The target is a DUF1273 domain-containing protein from Eubacteriales.

Target sequence: METKTCCVTGHRDISKEHLDYVEQELRREVRAAIEDGFTRFISGFSEGTDLMFAAIVSEEKARHPGLFLEGAIPYPGRLKTKDQRFHELLDCCDGVNVVCRTYSKSCFLQRNRYMVAESQRVIAVYDGRERGGTLFTMRDAHAAGREVRVIRI

Starting minibinder sequence: MVEKLKFKVFVDGEEKEIESVRVYGRWIKIEYVLDPSGKHINSVVLKKKKAKEKRFKVIVGRKDVVVEIER

Predicted starting complex, target first:
């Protein structure tokens, strides 16, 4: 049996009025994935959506043995961030993949492509904007035949 | 202190040649050569604090990566 893998994509700049809704919907989608037999969860560890997703999965690990949280880091320099929430949540990961060996502008795109390639389901937090990494990743997931579940804000 | 530690990396039970060991704040990143061509480099990340353990397993992609640490 292949491991069923779910990843997340979404905006970094989620407004305060949407935070509770996004958290509620992310939690619902994570729990649905667990019920559907998903055991591996990948976060890109960017601000906003990615860290909310990592936090939710970390909480669910306490209730569901066998869940695996993975951090997909675009380049090594991210590991030196001053953001303590990043470090606390990365410490909760069962695995960390640093996708690019050195920084380049394309590292974020390469990281997102890795996550889509590994996953059968993508949860997207999306506000309808017509450009940006979230839209690109949603389109990449669709083109690759992955299930995309959208939390629209 | 990390330069005093010796690391071995096993992928699905096979020992891999270590390309580099680098420190990023509280994290250690170990690069290893994945295949005989020597062109495919992969990595594993661990917290410095965990370097006190002699052995632990991490999943990188879909492979089991075992890191052994000797003082």
């Amino acid at each position: 049996m292949e491991t069923k893998t779910c990843c997340v994509t979404g905006h970094r700049d989620i407004s305060k009025e949407h935070l509770d809704y996004v958290e509620q919907e992310l939690r619902r989608e994570v729990r649905a994935a667990i019920e559907d037999g998903f055991t591996r969860f990948i976060s890109g560890f960017s601000e906003g959506t990615d860290l909310m997703f990592a936090a939710i999965v970390s909480e669910e690990k306490a209730r569901h043995p066998g869940l695996f949280l993975e951090g997909a880091i675009p380049y090594p320099g991210r590991l030196k961030t001053k953001d303590q929430r990043f470090h606390e949540l990365l410490d909760c990961c069962d695995g960390v993949n640093v996708v690019c060996r050195t920084y380049s502008k394309s590292c974020f795109l390469q990281r997102n492509r890795y996550m889509v390639a590994e996953s059968q389901r993508v949860i997207a937090v999306y506000d309808g904007r017509e450009r940006g990494g979230t839209l690109f990743t949603m389109r990449d997931a669709h083109a690759a035949g992955r299930e995309v579940r959208v939390i629209r804000i | 202190m990390v330069e005093k530690l010796k690391f071995k990396v096993f992928v699905d039970g096979e020992e891999k040649e270590i390309e580099s060991v680098r420190v990023y704040g509280r994290w250690i990143k170990i690069e290893y050569v994945l295949d005989p061509s020597g062109k495919h480099i992969n990595s594993v990340v661990l917290k410095k604090k965990k370097a006190k353990e002699k052995r632990f397993k991490v999943i990188v992609g879909r492979k089991d990566v075992v890191v052994e640490i000797e003082r």

All structures and binding outcomes described here came from computational prediction, not from measurement.

The binder mutation K47P was predicted to enhance affinity. K47, on strand 4, had rested against the target's D91 and formed a salt bridge with it. Proline only grazed D91, but the binder's K49 took over the bridge, so the charge pairing survived. Proline may also have helped by stiffening the backbone. This mutant became the running best.

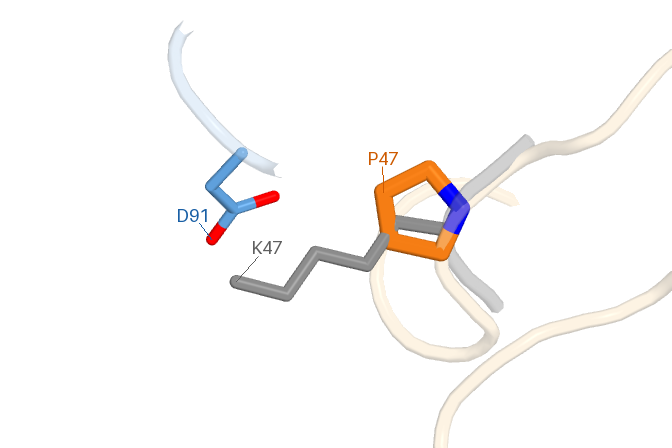
K47P beside the target's D91, with the old side chain in gray, the new one in orange and target residues in blue. Dashes in these pictures mark polar contacts in a single prediction; the text counts only contacts that most of the models share.

With Y24W+K29V+I59V, the modelled interaction got weaker. Tryptophan kept the tyrosine's contacts with the target's P76, L79 and K80 and added G77, while V59 behaved like the isoleucine before it. The short V29, however, gave up the target's P76 and V98 and only brushed L79, which the binder's V45 no longer reached. Thinner nonpolar packing is a plausible cause, though no single mutation can be blamed.

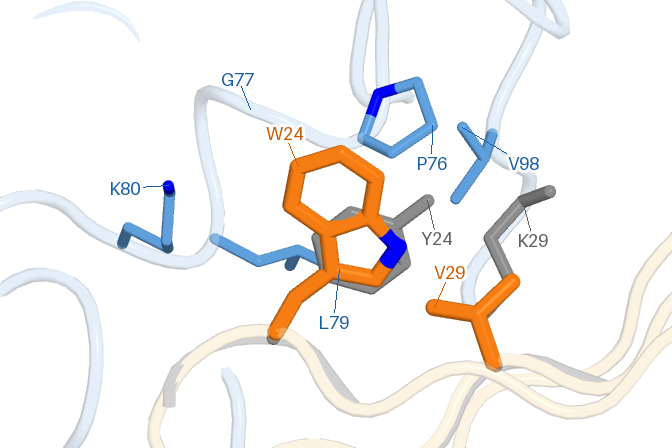
Y24W and K29V with the target's P76, G77, L79, K80 and V98.

L46N was predicted to bind worse. The leucine had made no lasting contact, whereas asparagine hydrogen-bonded to the target's D91. Along strand 4, the binder's N42 and V44 gained contacts, but I41 lost the target's R101, and V45 lost L79 and V96. The strand seems to have shifted, at a cost the new contacts did not repay.

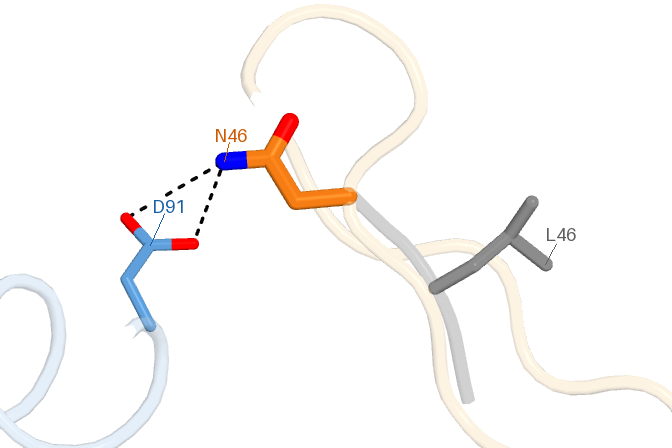
L46N with the target's D91.

Predicted affinity fell sharply with V58L+I59K+R62K. Previously, the binder's I59 had lain against the target's F68 and made a backbone hydrogen bond to D94, with V58 skimming D94 and G95, and R62 near R40. The mutant could not be placed reliably on the target. A charged lysine may suit the aromatic F68 poorly, but that remains a guess.

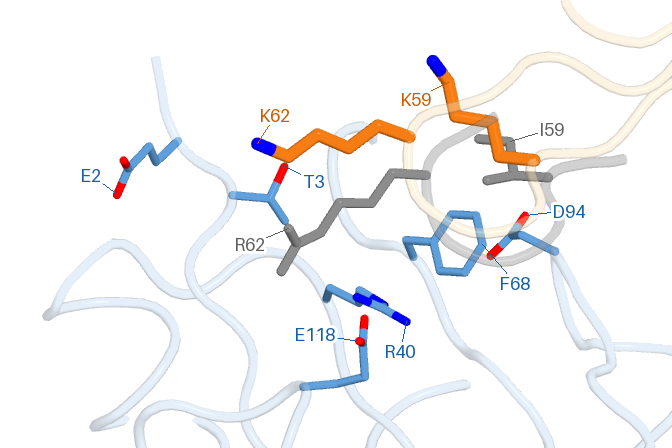
I59K and R62K, laid onto the earlier design's pose, with target residues including R40, F68, D94 and E118.

H40I+E53K+I59M left predicted affinity about the same, and was not kept. The binder's loop positions 40 and 53 stayed clear of the target. Methionine preserved both the F68 contact and the backbone bond to D94, suggesting that another nonpolar side chain could do the isoleucine's job.

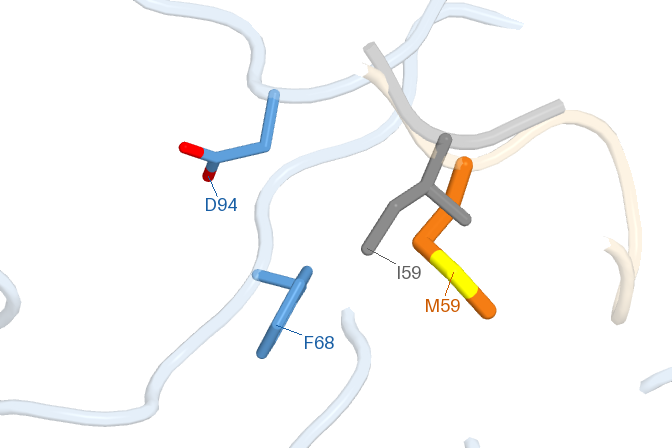
I59M with the target's F68 and D94.

Y24V was expected to reduce affinity greatly. The tyrosine on strand 2 had spanned the target's P76, L79 and K80. Valine lost P76, and the binder's K29 also lost V98. Aromatic rings stack well on proline, and valine was probably too small to cover this helical patch.

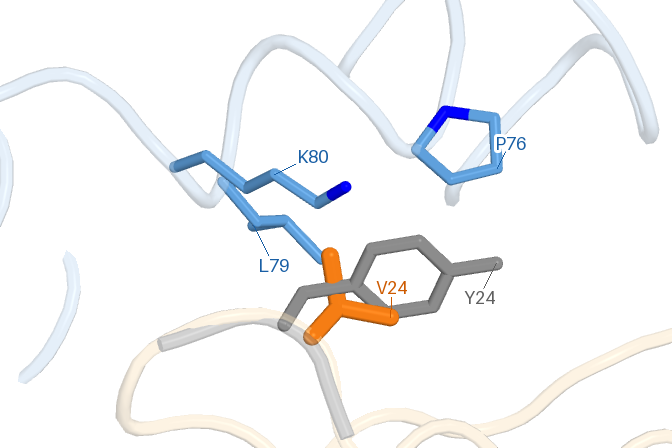
Y24V with the target's P76, L79 and K80.

H40I alone made no appreciable difference to the modelled interaction. Neither histidine nor isoleucine engaged the target from this binder loop, so the running best stood.

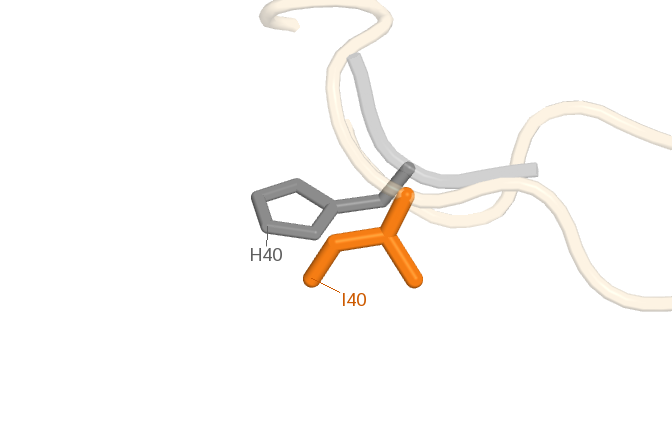
H40I, with no target residue close enough to be drawn.

K29L+N42L+I59M was predicted to bind better and became the running best. L29 met the target's P76 and V98 as lysine had, position 42 remained off the interface, and M59 kept F68 and the backbone bond to D94. An uncharged leucine may suit the nonpolar P76 and V98 better than lysine, but the contacts did not reveal which mutation helped.

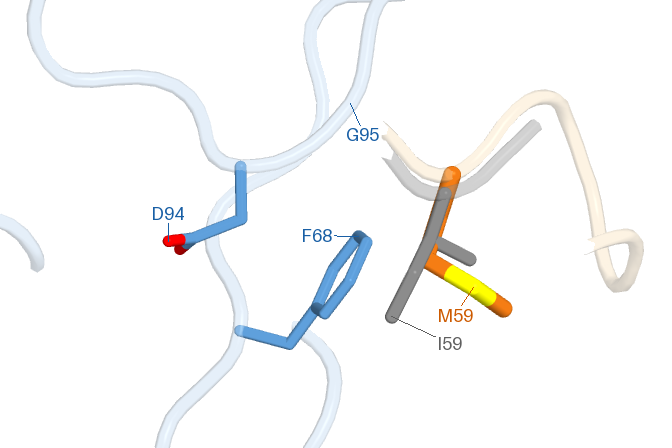
I59M with the target's F68, D94 and G95.

Predicted affinity decreased with S43T. Both serine and threonine made only glancing contact with the target's V98, so the contacts did not explain why the extra methyl group was unwelcome on strand 4.

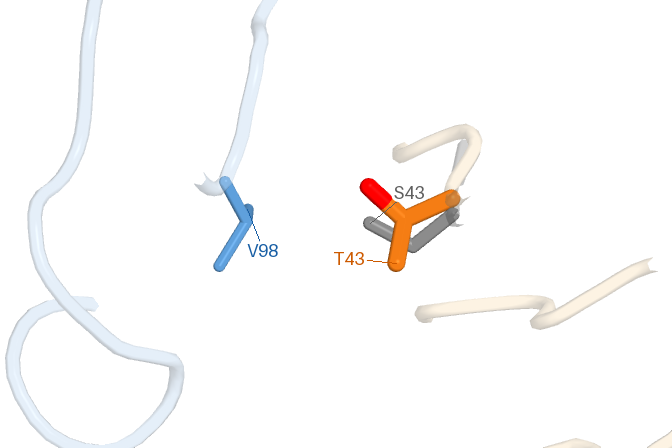
S43T with the target's V98.

H40I, now on the updated running best, left predicted affinity essentially unchanged. Position 40 still sat away from the target. Elsewhere, the binder's R26 bridged to the target's D91, V60 met N97, and R62 hydrogen-bonded to the backbone of E118. Added contacts evidently need not mean a better prediction, and the mutation was set aside.

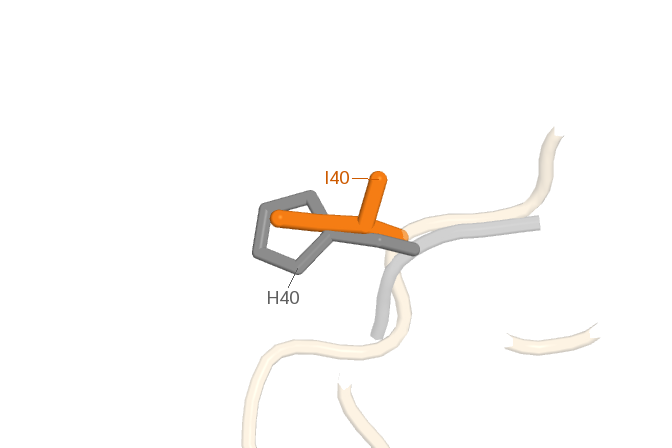
H40I, with no target residue within drawing range.

V60L was predicted to bind about as well as the running best and was not adopted. Valine on strand 5 had skimmed the target's V96 and N97. Leucine settled against both and against G95, and the binder's V58 gained D94, but this fuller packing brought no clear benefit.

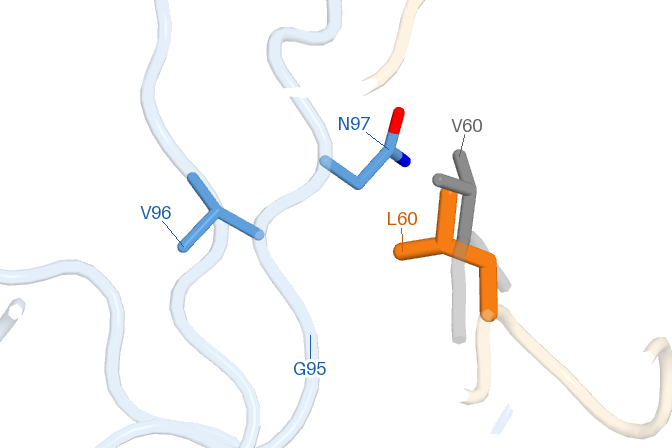
V60L with the target's G95, V96 and N97.

V60F weakened the modelled interaction. Phenylalanine leaned on the target's N97 but lost the light touch on V96. The binder's E31 gained packing against R101, and S43 a hydrogen bond to the backbone of V98, without rescuing the result. Since leucine was tolerated, the rigid ring may have been too bulky here.

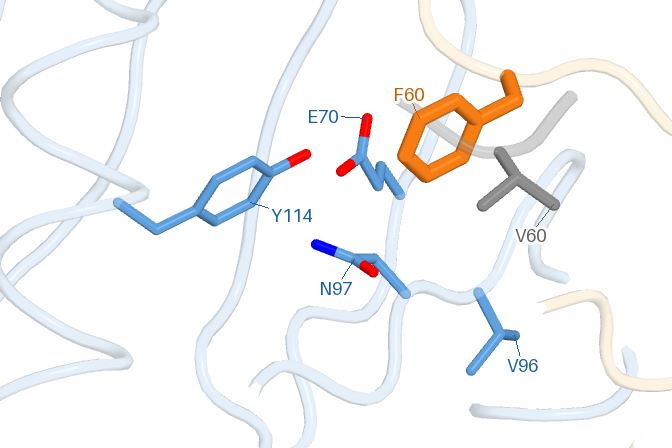
V60F with the target's E70, V96, N97 and Y114.

I41R was expected to reduce affinity. The isoleucine had rested against the target's R101. Arginine did too, but brought a positive charge next to another. Repulsion probably outweighed the hydrogen bond that the binder's S43 gained to the backbone of V98.

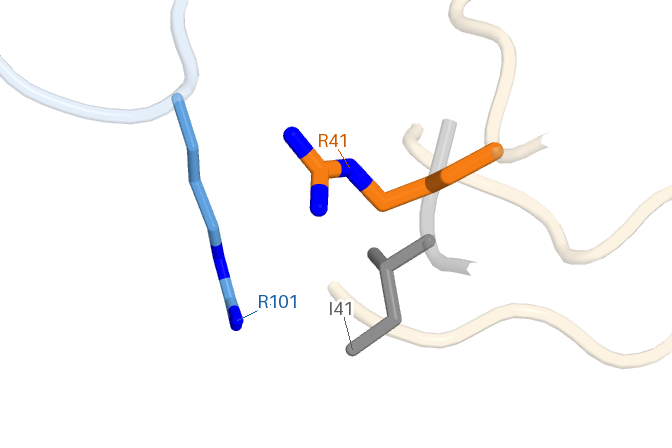
I41R with the target's R101.

With R26L, predicted affinity held steady. Leucine in this binder loop retained the arginine's contact with the target's H87 but could not hydrogen-bond to Q84, suggesting that this bond contributed little. The running best kept R26.

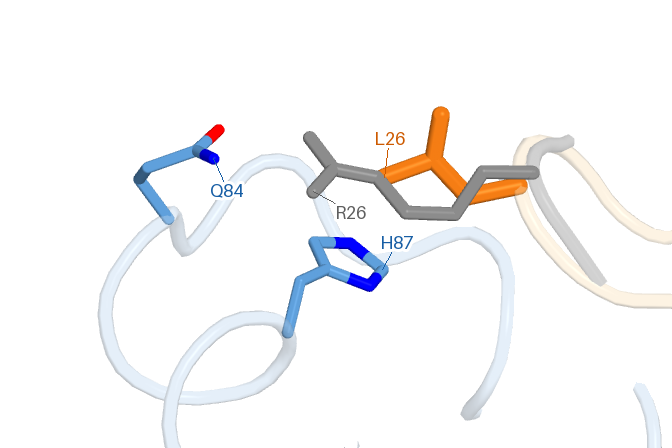
R26L with the target's Q84 and H87.

V58W was predicted to bind worse. Valine had sat against the target's G95; tryptophan touched D94 as well, and the binder's V60 gained N97. The contacts offered no clear reason for the decline, though a large ring may fit awkwardly beside the backbone pairing at position 59.

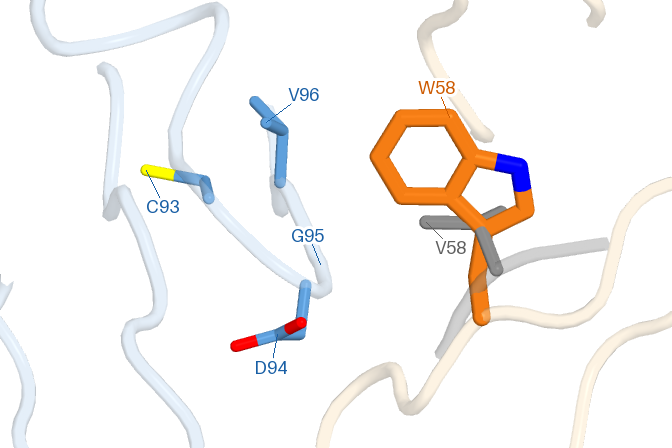
V58W with the target's C93, D94, G95 and V96.

D64R increased predicted affinity and was carried into the running best. Neither aspartate nor arginine at this strand 6 position made a persistent contact with the target, so direct contacts could not account for the gain. The charge reversal might have acted at longer range or through the binder's own fold.

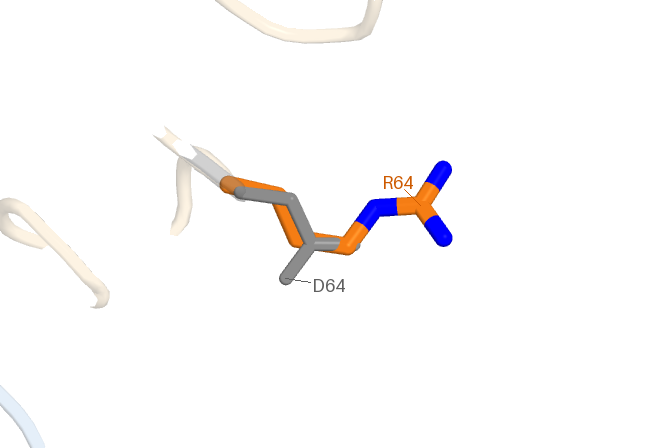
D64R, with no target residue near enough to be drawn.

The modelled interaction got much weaker with W27F+V45L+R62Q. Phenylalanine kept the tryptophan's packing with the target's L79, H87 and L90, but lost D91 and, lacking a ring NH, the hydrogen bond to H87. L45 held L79 but lost V96. Q62 only grazed R40 and E118, whereas arginine had formed a salt bridge with E118 and hydrogen-bonded to its backbone. Any of these losses could have mattered.

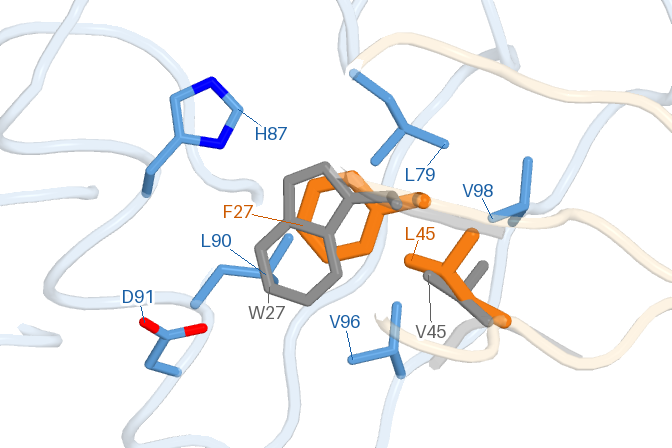
W27F and V45L with the target's L79, H87, L90, D91, V96 and V98.

R62D decreased predicted affinity. The short, acidic aspartate lost touch with the target, giving up the salt bridge and the hydrogen bond with E118. Although arginine sat near the target's like-charged R40, its hold on E118 apparently more than compensated.

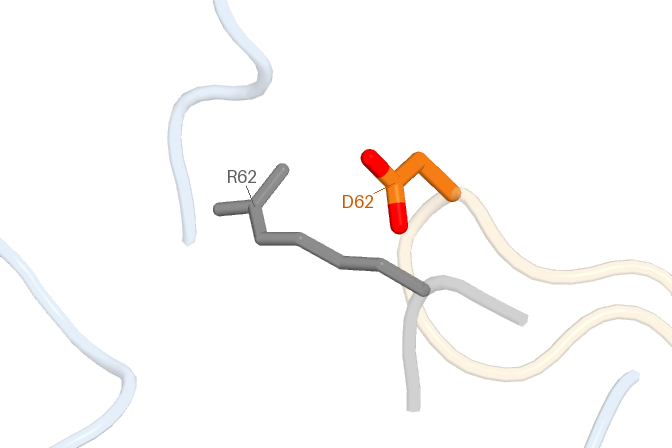
R62D, with the old binder laid onto the new pose and no target residue close enough to be drawn.

Y24W+S43P+R62Q was predicted to bind far worse. W24 kept the target's P76 and K80 but lost L79. P43 pressed more fully against V98 than serine had, while the binder's L29 lost that same residue. Q62 hydrogen-bonded to E118 but could not form a salt bridge. Proline may also have disturbed strand 4, though these effects could not be separated.

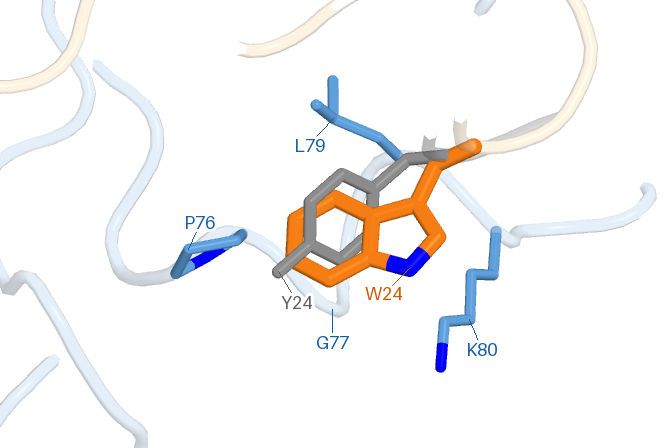
Y24W with the target's P76, G77, L79 and K80.

The best design overall carried K29L+N42L+K47P+I59M+D64R. It was predicted to bind far better than the starting design, with a confidently modelled interface.

Final sequence: MVEKLKFKVFVDGEEKEIESVRVYGRWILIEYVLDPSGKHILSVVLPKKKAKEKRFKVMVGRKRVVVEIER

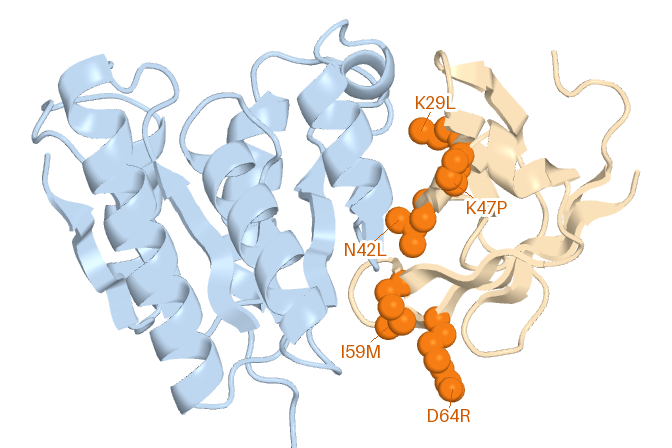
The final complex, with the target in pale blue, the binder in pale orange and side chains that differ from the start as orange spheres.

The predictions favored a binder that covered the target's helical surface with aromatic side chains: Y24 across P76, L79 and K80, and W27 against L79, H87, L90 and D91, with a hydrogen bond to H87. The case for tyrosine was more direct, since W27 was never changed alone. Aliphatic side chains completed the packing, with the binder's L29 on the target's P76 and V98, V45 on L79 and V96, and M59 on F68, where the backbone also bonded to D94 and V96.

Around this packing, the favored design paired opposite charges: the binder's K49 with the target's D91, E31 with R101, and R62 with E118. Proline at binder position 47 and arginine at 64 also helped the predictions, for less evident reasons, while positions 26 and 40 tolerated the substitutions tried.

The predictions argued against shrinking Y24, putting positive charge at position 41 beside the target's R101, making position 62 acidic, or placing bulky aromatics at 58 and 60. They also disfavored threonine at 43 and asparagine at 46, on a binder strand that appeared sensitive even where it had little contact with the target.